Designing a minibinder against an I36 peptidase inhibitor

The target is a member of peptidase inhibitor family I36 from Actinomycetes, possibly a single domain of the protein. Its binding site combines an exposed strand edge with neighboring loops and a short helix.

Target sequence: MSWKKRTAGTASVMLLAAGGMMVTAPPAAADGPCPANRVCVYDATSFGGNRIASGSTNSCFFPQDFTFGTIVSYDNNLSVDAKVWHYYADVGVYKVARTLVGGGFSSNIGVPNLGAAYGDLVCMGNARP

Starting minibinder, 91 residues: MRLEIEVLPPESPDLPPEIIERQFGGKPIEFDGTPEDPLEELKEVLRRIRSRIISELEAAGLPPDRVRVSVETEEGRLTLLPDGEFVIEER

Predicted starting complex, target first:
């Protein structure tokens, strides 16, 4: 409750005007709101919705640790690939469902339920489940 | 409205640096979203992350009982202690 109330009213108007100038994304982040030296995944098309980001090139994160839907769009401003792994519980193995190529992006990946299962993870670089 | 958080790499003196590096790469995990209950979202995030670190420690034969994890927001820091209690530090 207290986490949001101080931005009510006129303060939000002033923040919106200043916020447009706070975008720190020079040409390297022209592909959306993803900061430089981050990989970003989004649960809506066109880099919208909820976002998870990491600047790591050698670790993993789990989208379902957060209130996050399906990975629907991405912007990878890292120099390494990020791979989305799905866990197949019936056979006990992880398999790559999608590679988010380093320097690449997609406004609509088109893979159903990407990253949406408990235990699914995004691994940057050579990191594995 | 929008919740902007950073899940910090754990810095417990009892947690091996190589596990911290493998789980985080020395970088926070950043989340921006609109959860229905922001404080409960933060608590659940911390519980899930702590559980994964405990599982990795147990798989490595290491003691799981000193794990603490934190998330930082514009309003302060929330820490989940090894005993399961939360500490809120307001900015």
């Amino acid at each position: 409750m207290s986490w949001k109330k101080r931005t009510a009213g006129t303060a939000s108007v002033m923040l919106l005007a200043a916020g447009g100038m706070m975008v720190t994304a020079p040409p390297a982040a022209a592909d959306g709101p993803c900061p430089a030296n981050r990989v970003c995944v989004y649960d809506a098309t066109s880099f919208g919705g909820n976002r998870i980001a990491s600047g790591s090139t050698n670790s993993c994160f789990f989208p379902q640790d957060f209130t996050f839907g399906t990975i629907v769009s991405y912007d990878n401003n890292l120099s390494v690939d990020a791979k989305v792994w799905h866990y197949y519980a019936d056979v006990g193995v992880y398999k790559v469902a999608r590679t988010l190529v380093g320097g690449g992006f997609s406004s609509n990946i088109g893979v159903p339920n990407l990253g949406a299962a408990y235990g699914d993870l995004v691994c940057m670089g050579n990191a594995r489940p | 409205m929008r919740l902007e958080i950073e899940v910090l790499p754990p810095e417990s003196p009892d947690l091996p640096p190589e596990i911290i590096e493998r789980q985080f790469g020395g970088k926070p995990i950043e989340f921006d979203g609109t959860p229905e209950d922001p404080l409960e979202e933060l608590k659940e995030v911390l519980r899930r992350i702590r559980s994964r670190i405990i599982s990795e420690l147990e798989a490595a034969g290491l003691p799981p009982d000193r794990v603490r994890v934190s998330v930082e927001t514009e309003e302060g820091r929330l820490t989940l202690l090894p005993d399961g209690e939360f500490v809120i530090e307001e900015r």

The binder's second strand pairs with the target's backbone at Arg51 and Ala53, while binder Glu30 and Asp32 form salt bridges with target Arg38 and Arg51, respectively. Binder Ile5, Val7, Ile29, Phe31 and Val45 gather around target Phe66, and the binder's second helix meets target Phe62, Asp65 and Thr67.

All structures and binding effects here come from computation, not experiment. Each round makes its swaps in the template, the best binder so far.

Round 1. V7T in the first strand and E21Y in the first helix are together predicted to impair binding severely. In the template, Val7 rests against target Phe66 and Glu21 only grazes target Asn58 and Ser59. The variant cannot be placed reliably. A hydroxyl may be unwelcome in the nonpolar cluster, but neither swap is tested alone.

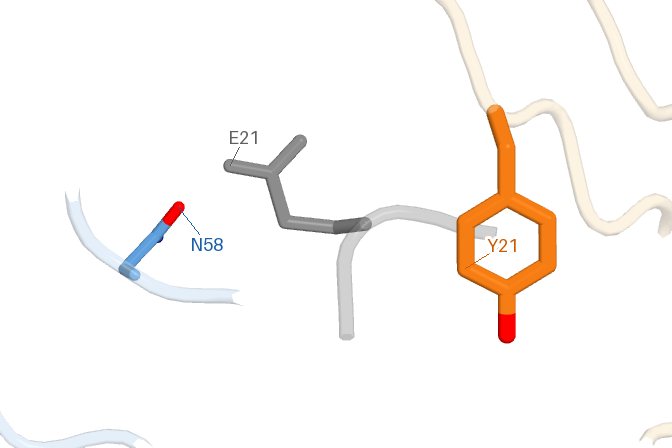
E21Y near target Asn58, with the variant overlaid on the template's pose, the old side chain gray, the new one orange and the target residue blue. Throughout, dashed lines are the polar contacts of just the one model drawn; the discussion ignores those that don't recur across predictions.

Round 2. D32E, in the second strand, is predicted to improve binding. Both acids make a backbone hydrogen bond and a salt bridge with target Arg51. Packing against that arginine drops away, as does binder Arg48's bond to target Gln64. The contacts show no obvious gain, though glutamate's extra reach may allow better charge pairing. This variant becomes the template.

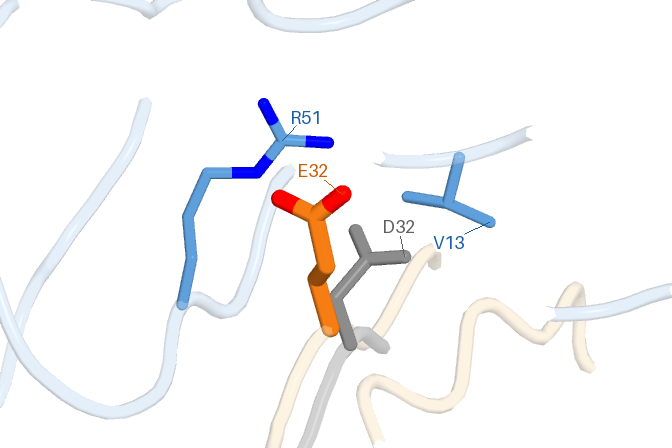
D32E with target Val13 and Arg51.

Round 3. R48K, in the second helix, leaves predicted binding about the same. Lysine still lies against target Asp65, but the pose shifts and the hydrogen bond moves from the backbone of Asp65 to that of target Gln64. Either long, positive side chain seems to serve. The template keeps Arg48.

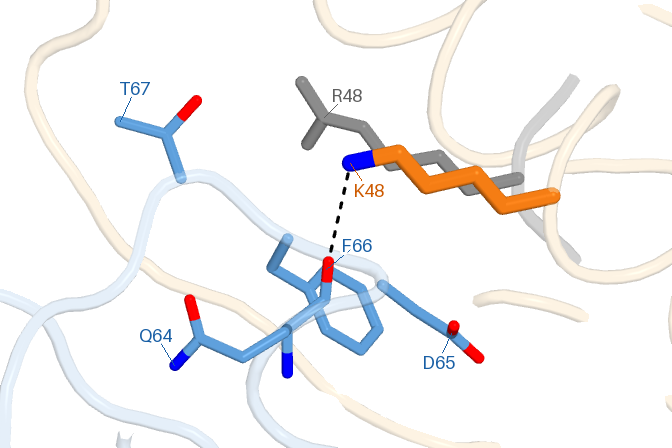
R48K beside target Gln64, Asp65, Phe66 and Thr67.

Round 4. V7F, in the first strand, is predicted to impair binding greatly. Valine touches target Phe66, whereas phenylalanine finds no lasting contact. The binder moves, its Glu30 no longer packs against target Arg38 and Ala53, and its Glu41 loses a bond to the backbone of target Thr67. The ring probably overfills a space that fits valine.

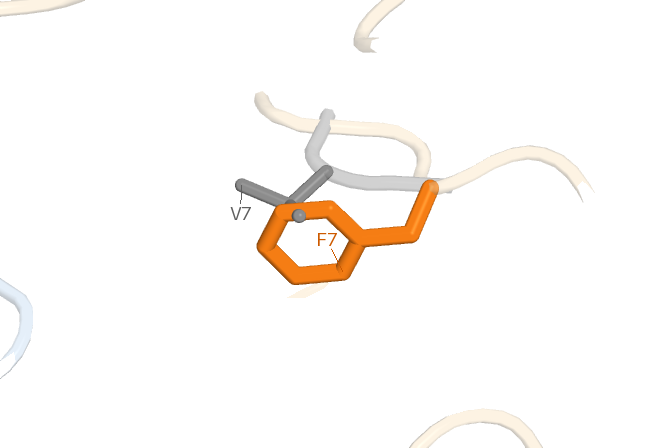
V7F, with the template superimposed on the variant's pose.

Round 5. Pairing the reversal E32D with T34S in the following loop is predicted to impair binding. Ser34 preserves threonine's backbone bond to target Asn50. Asp32 keeps its backbone bond to target Arg51 and packs there, but now lacks the salt bridge. That loss may outweigh new contacts with target Ile52 and Met1, although serine could also contribute.

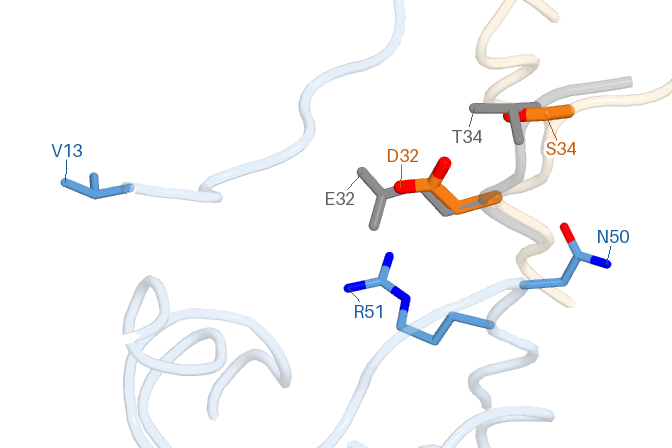
E32D and T34S with target Val13, Asn50 and Arg51.

Round 6. With R22P in the first helix, binding is predicted to be badly impaired. Arg22 makes a backbone-to-backbone hydrogen bond with target Cys60, while the proline variant has no dependable pose. Proline lacks an amide hydrogen and constrains the chain, so it plausibly distorts this stretch of helix.

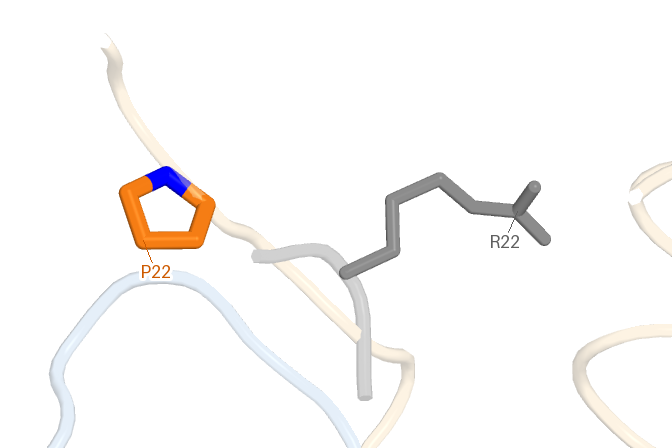
R22P, with the variant placed in the template's pose.

Round 7. The loop swap E36M is predicted to impair binding sharply. Glutamate has no consistent target partner, and methionine reaches target Thr67. Contacts also appear at target Ile52 and Trp3, but binder Arg22 and Glu41 lose their bonds to the target backbone at Cys60 and Thr67, and binder Glu30 stops packing against target Ala53. The added packing seems a poor trade for these interactions.

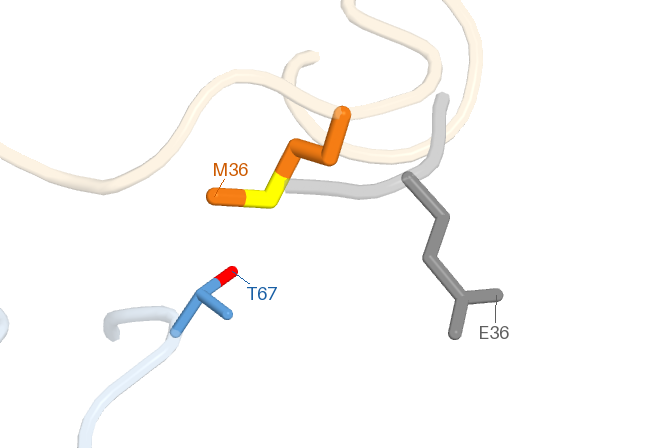
E36M next to target Thr67.

Round 8. E32Q and E36F, in the second strand and the loop after it, are predicted to impair binding heavily. Neutral Gln32 holds the backbone bond to target Arg51 but cannot form the salt bridge. Position 36, previously free of the target, merely brushes its Lys5. Binder Glu41 gives up its bonds to target Thr67, which binder Arg48 now engages. Lost polar contacts may explain the result, but the two swaps cannot be separated.

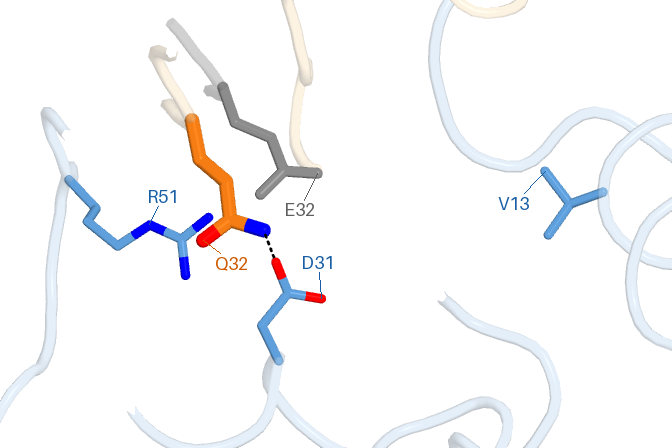
E32Q with target Val13, Asp31 and Arg51.

Round 9. For F24D, in the first helix, the prediction is greatly impaired binding. Phe24 bonds to target Ser59 through its backbone, and no trustworthy pose emerges with aspartate. Since aspartate could offer the same backbone atoms, the ring may matter for holding this segment in shape.

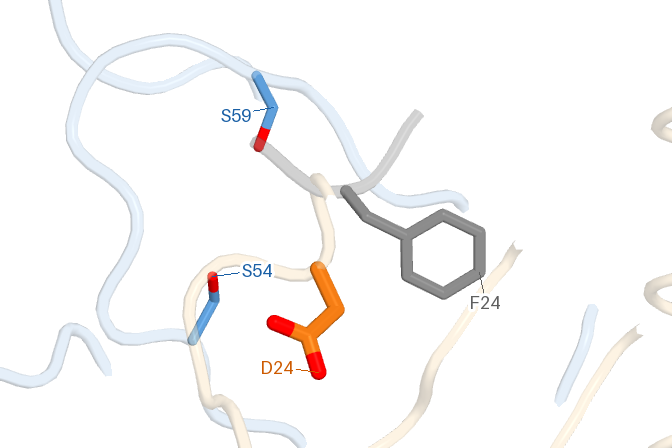
F24D near target Ser54 and Ser59, with the variant overlaid on the template's pose.

Round 10. E6R in the first strand and Q23R in the first helix are together predicted to improve binding. Position 6 has no stable target contact before or after. Gln23 only skims the target, whereas Arg23 lies against its Phe62 and forms a salt bridge with its Asp65. Binder Arg52 gains packing and a hydrogen bond with target Tyr118, while binder Thr34 loses its bond to target Asn50. Arginine suits an aromatic ring beside an acid, a plausible explanation, though neither swap is isolated. Both enter the template.

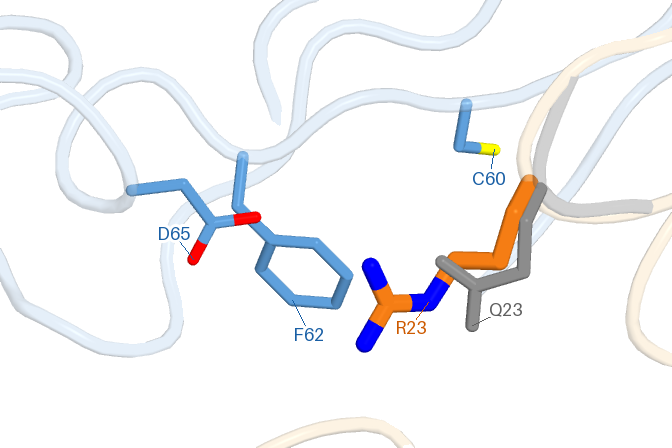
Q23R with target Cys60, Phe62 and Asp65.

Round 11. E75Y, in a loop, makes little difference to predicted binding. Glutamate's faint contact with target Met1 disappears, and tyrosine finds no replacement. The salt bridge from binder Arg23 to target Asp65 also goes, suggesting that it is not essential by itself. The template is unchanged.

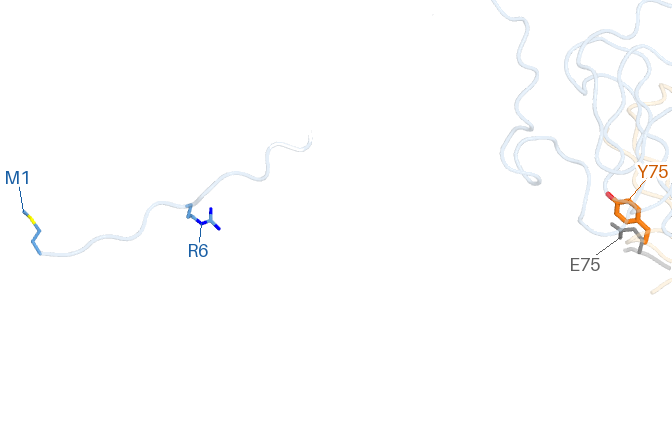
E75Y near target Met1 and Arg6.

Round 12. After R2K, near the binder's amino terminus, predicted binding holds about level. Lysine drops arginine's hydrogen bond to the backbone of target Gly49, and binder Arg23 again loses its salt bridge. The terminal contact appears dispensable, but the swap is not carried forward.

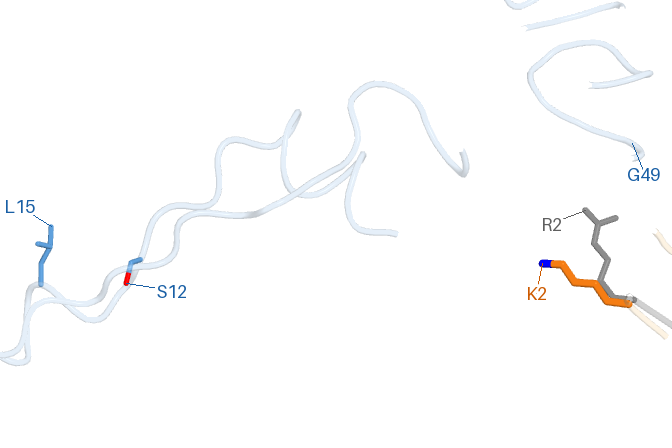
R2K with target Ser12, Leu15 and Gly49.

Round 13. Combining L42F in the second helix with L78F in the fourth strand is predicted to impair binding. Leu42's packing against target Trp3 is lost, and position 78 has no regular target contact in either form. The pose changes, adding contacts at target Asn50 and Thr67. Bulkier side chains may disturb the binder's own packing, though either swap could be responsible.

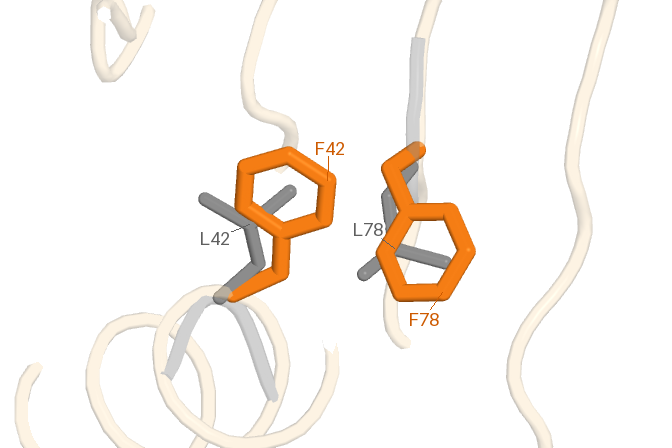
L42F and L78F, with the template superimposed on the variant's pose.

Round 14. F24N, in the first helix, is predicted to impair binding. The backbone bond to target Ser59 gives way to glancing contact with target Ser56 and Ser59. Binder Lys27 leaves target Ser56 and binder Arg2 releases target Gly49, although binder Arg48 gains a bond to the backbone of target Phe66. Like aspartate, this small polar residue seems unable to support the segment as phenylalanine does.

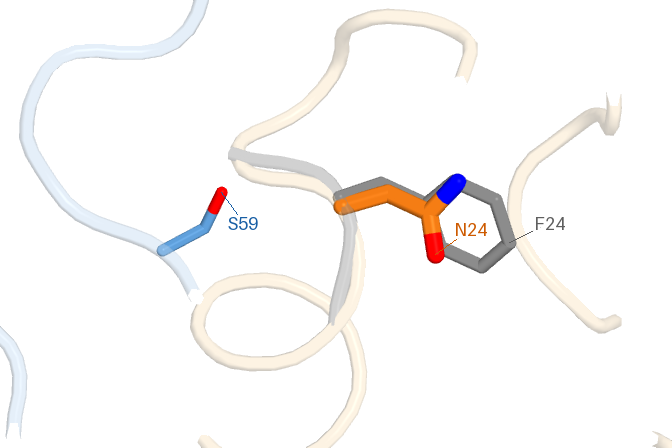
F24N beside target Ser59.

Round 15. The loop swap E75T is predicted to leave binding essentially unchanged. Threonine lacks glutamate's light touch on target Met1, and binder Arg2 loses its bond to target Gly49. As with tyrosine, position 75 appears too peripheral to matter much. Glu75 stays in the template.

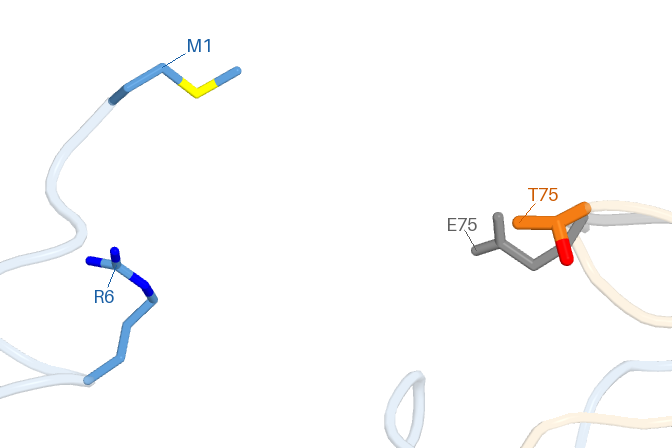
E75T near target Met1 and Arg6.

Round 16. E90M, in the fifth strand, is predicted to impair binding severely. Glutamate has no persistent target contact, but methionine settles against target Trp3, as does binder Leu78. The pose shifts, and binder Glu21, Phe24 and Lys27 lose their respective contacts with target Asn58, Ser59 and Ser56. The new nonpolar patch may draw the binder away from that loop.

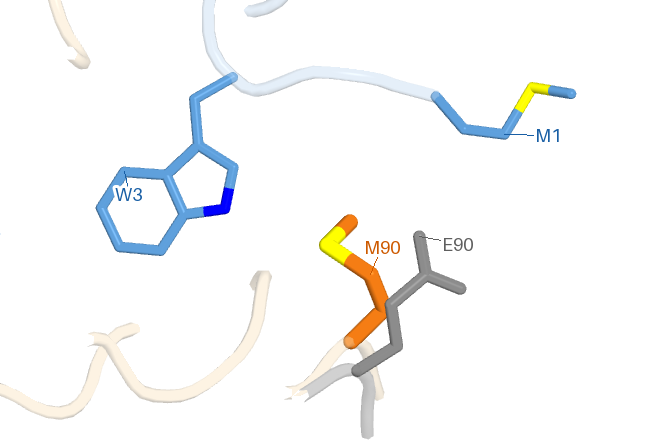
E90M with target Met1 and Trp3, the template overlaid on the variant's pose.

The best design overall is the template from round 10, carrying E6R, Q23R and D32E. It is predicted to bind far better than the starting design, and its interface is modelled with confidence.

Final sequence: MRLEIRVLPPESPDLPPEIIERRFGGKPIEFEGTPEDPLEELKEVLRRIRSRIISELEAAGLPPDRVRVSVETEEGRLTLLPDGEFVIEER

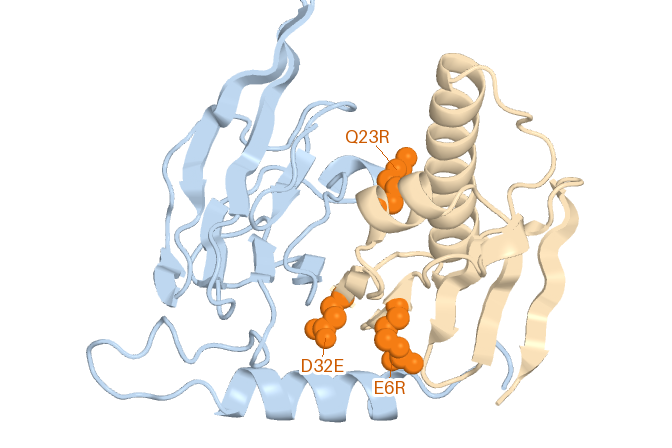
The final complex, with the target pale blue, the binder pale orange and the side chains changed by E6R, Q23R and D32E as orange spheres.

The predictions favor a binder that pairs a strand with the target's edge at Arg51 and Ala53 and offers acids to its Arg38 and Arg51, with glutamate preferred to aspartate at binder position 32. Target Phe66 calls for a close-fitting nonpolar cluster, supplied by binder Ile5, Val7, Ile29, Phe31 and Val45. Around target Phe62, Asp65 and Tyr118, the favored design places long, positive side chains at binder positions 23, 48 and 52, with lysine tolerated at 48. The gain seen with Arg23 comes in company with binder Arg6.

The predictions also favor keeping binder Glu41 bonded to target Thr67, binder Leu42 against target Trp3, and the first helix bonded to the target loop from Asn58 to Cys60. They argue against proline at binder position 22, small polar residues at 24 and an aromatic ring at 7. Binder positions 2 and 75 tolerate the swaps tried. Methionine at binder position 36 or 90 is best avoided, since each adds packing while established hydrogen bonds disappear and predicted binding falls steeply.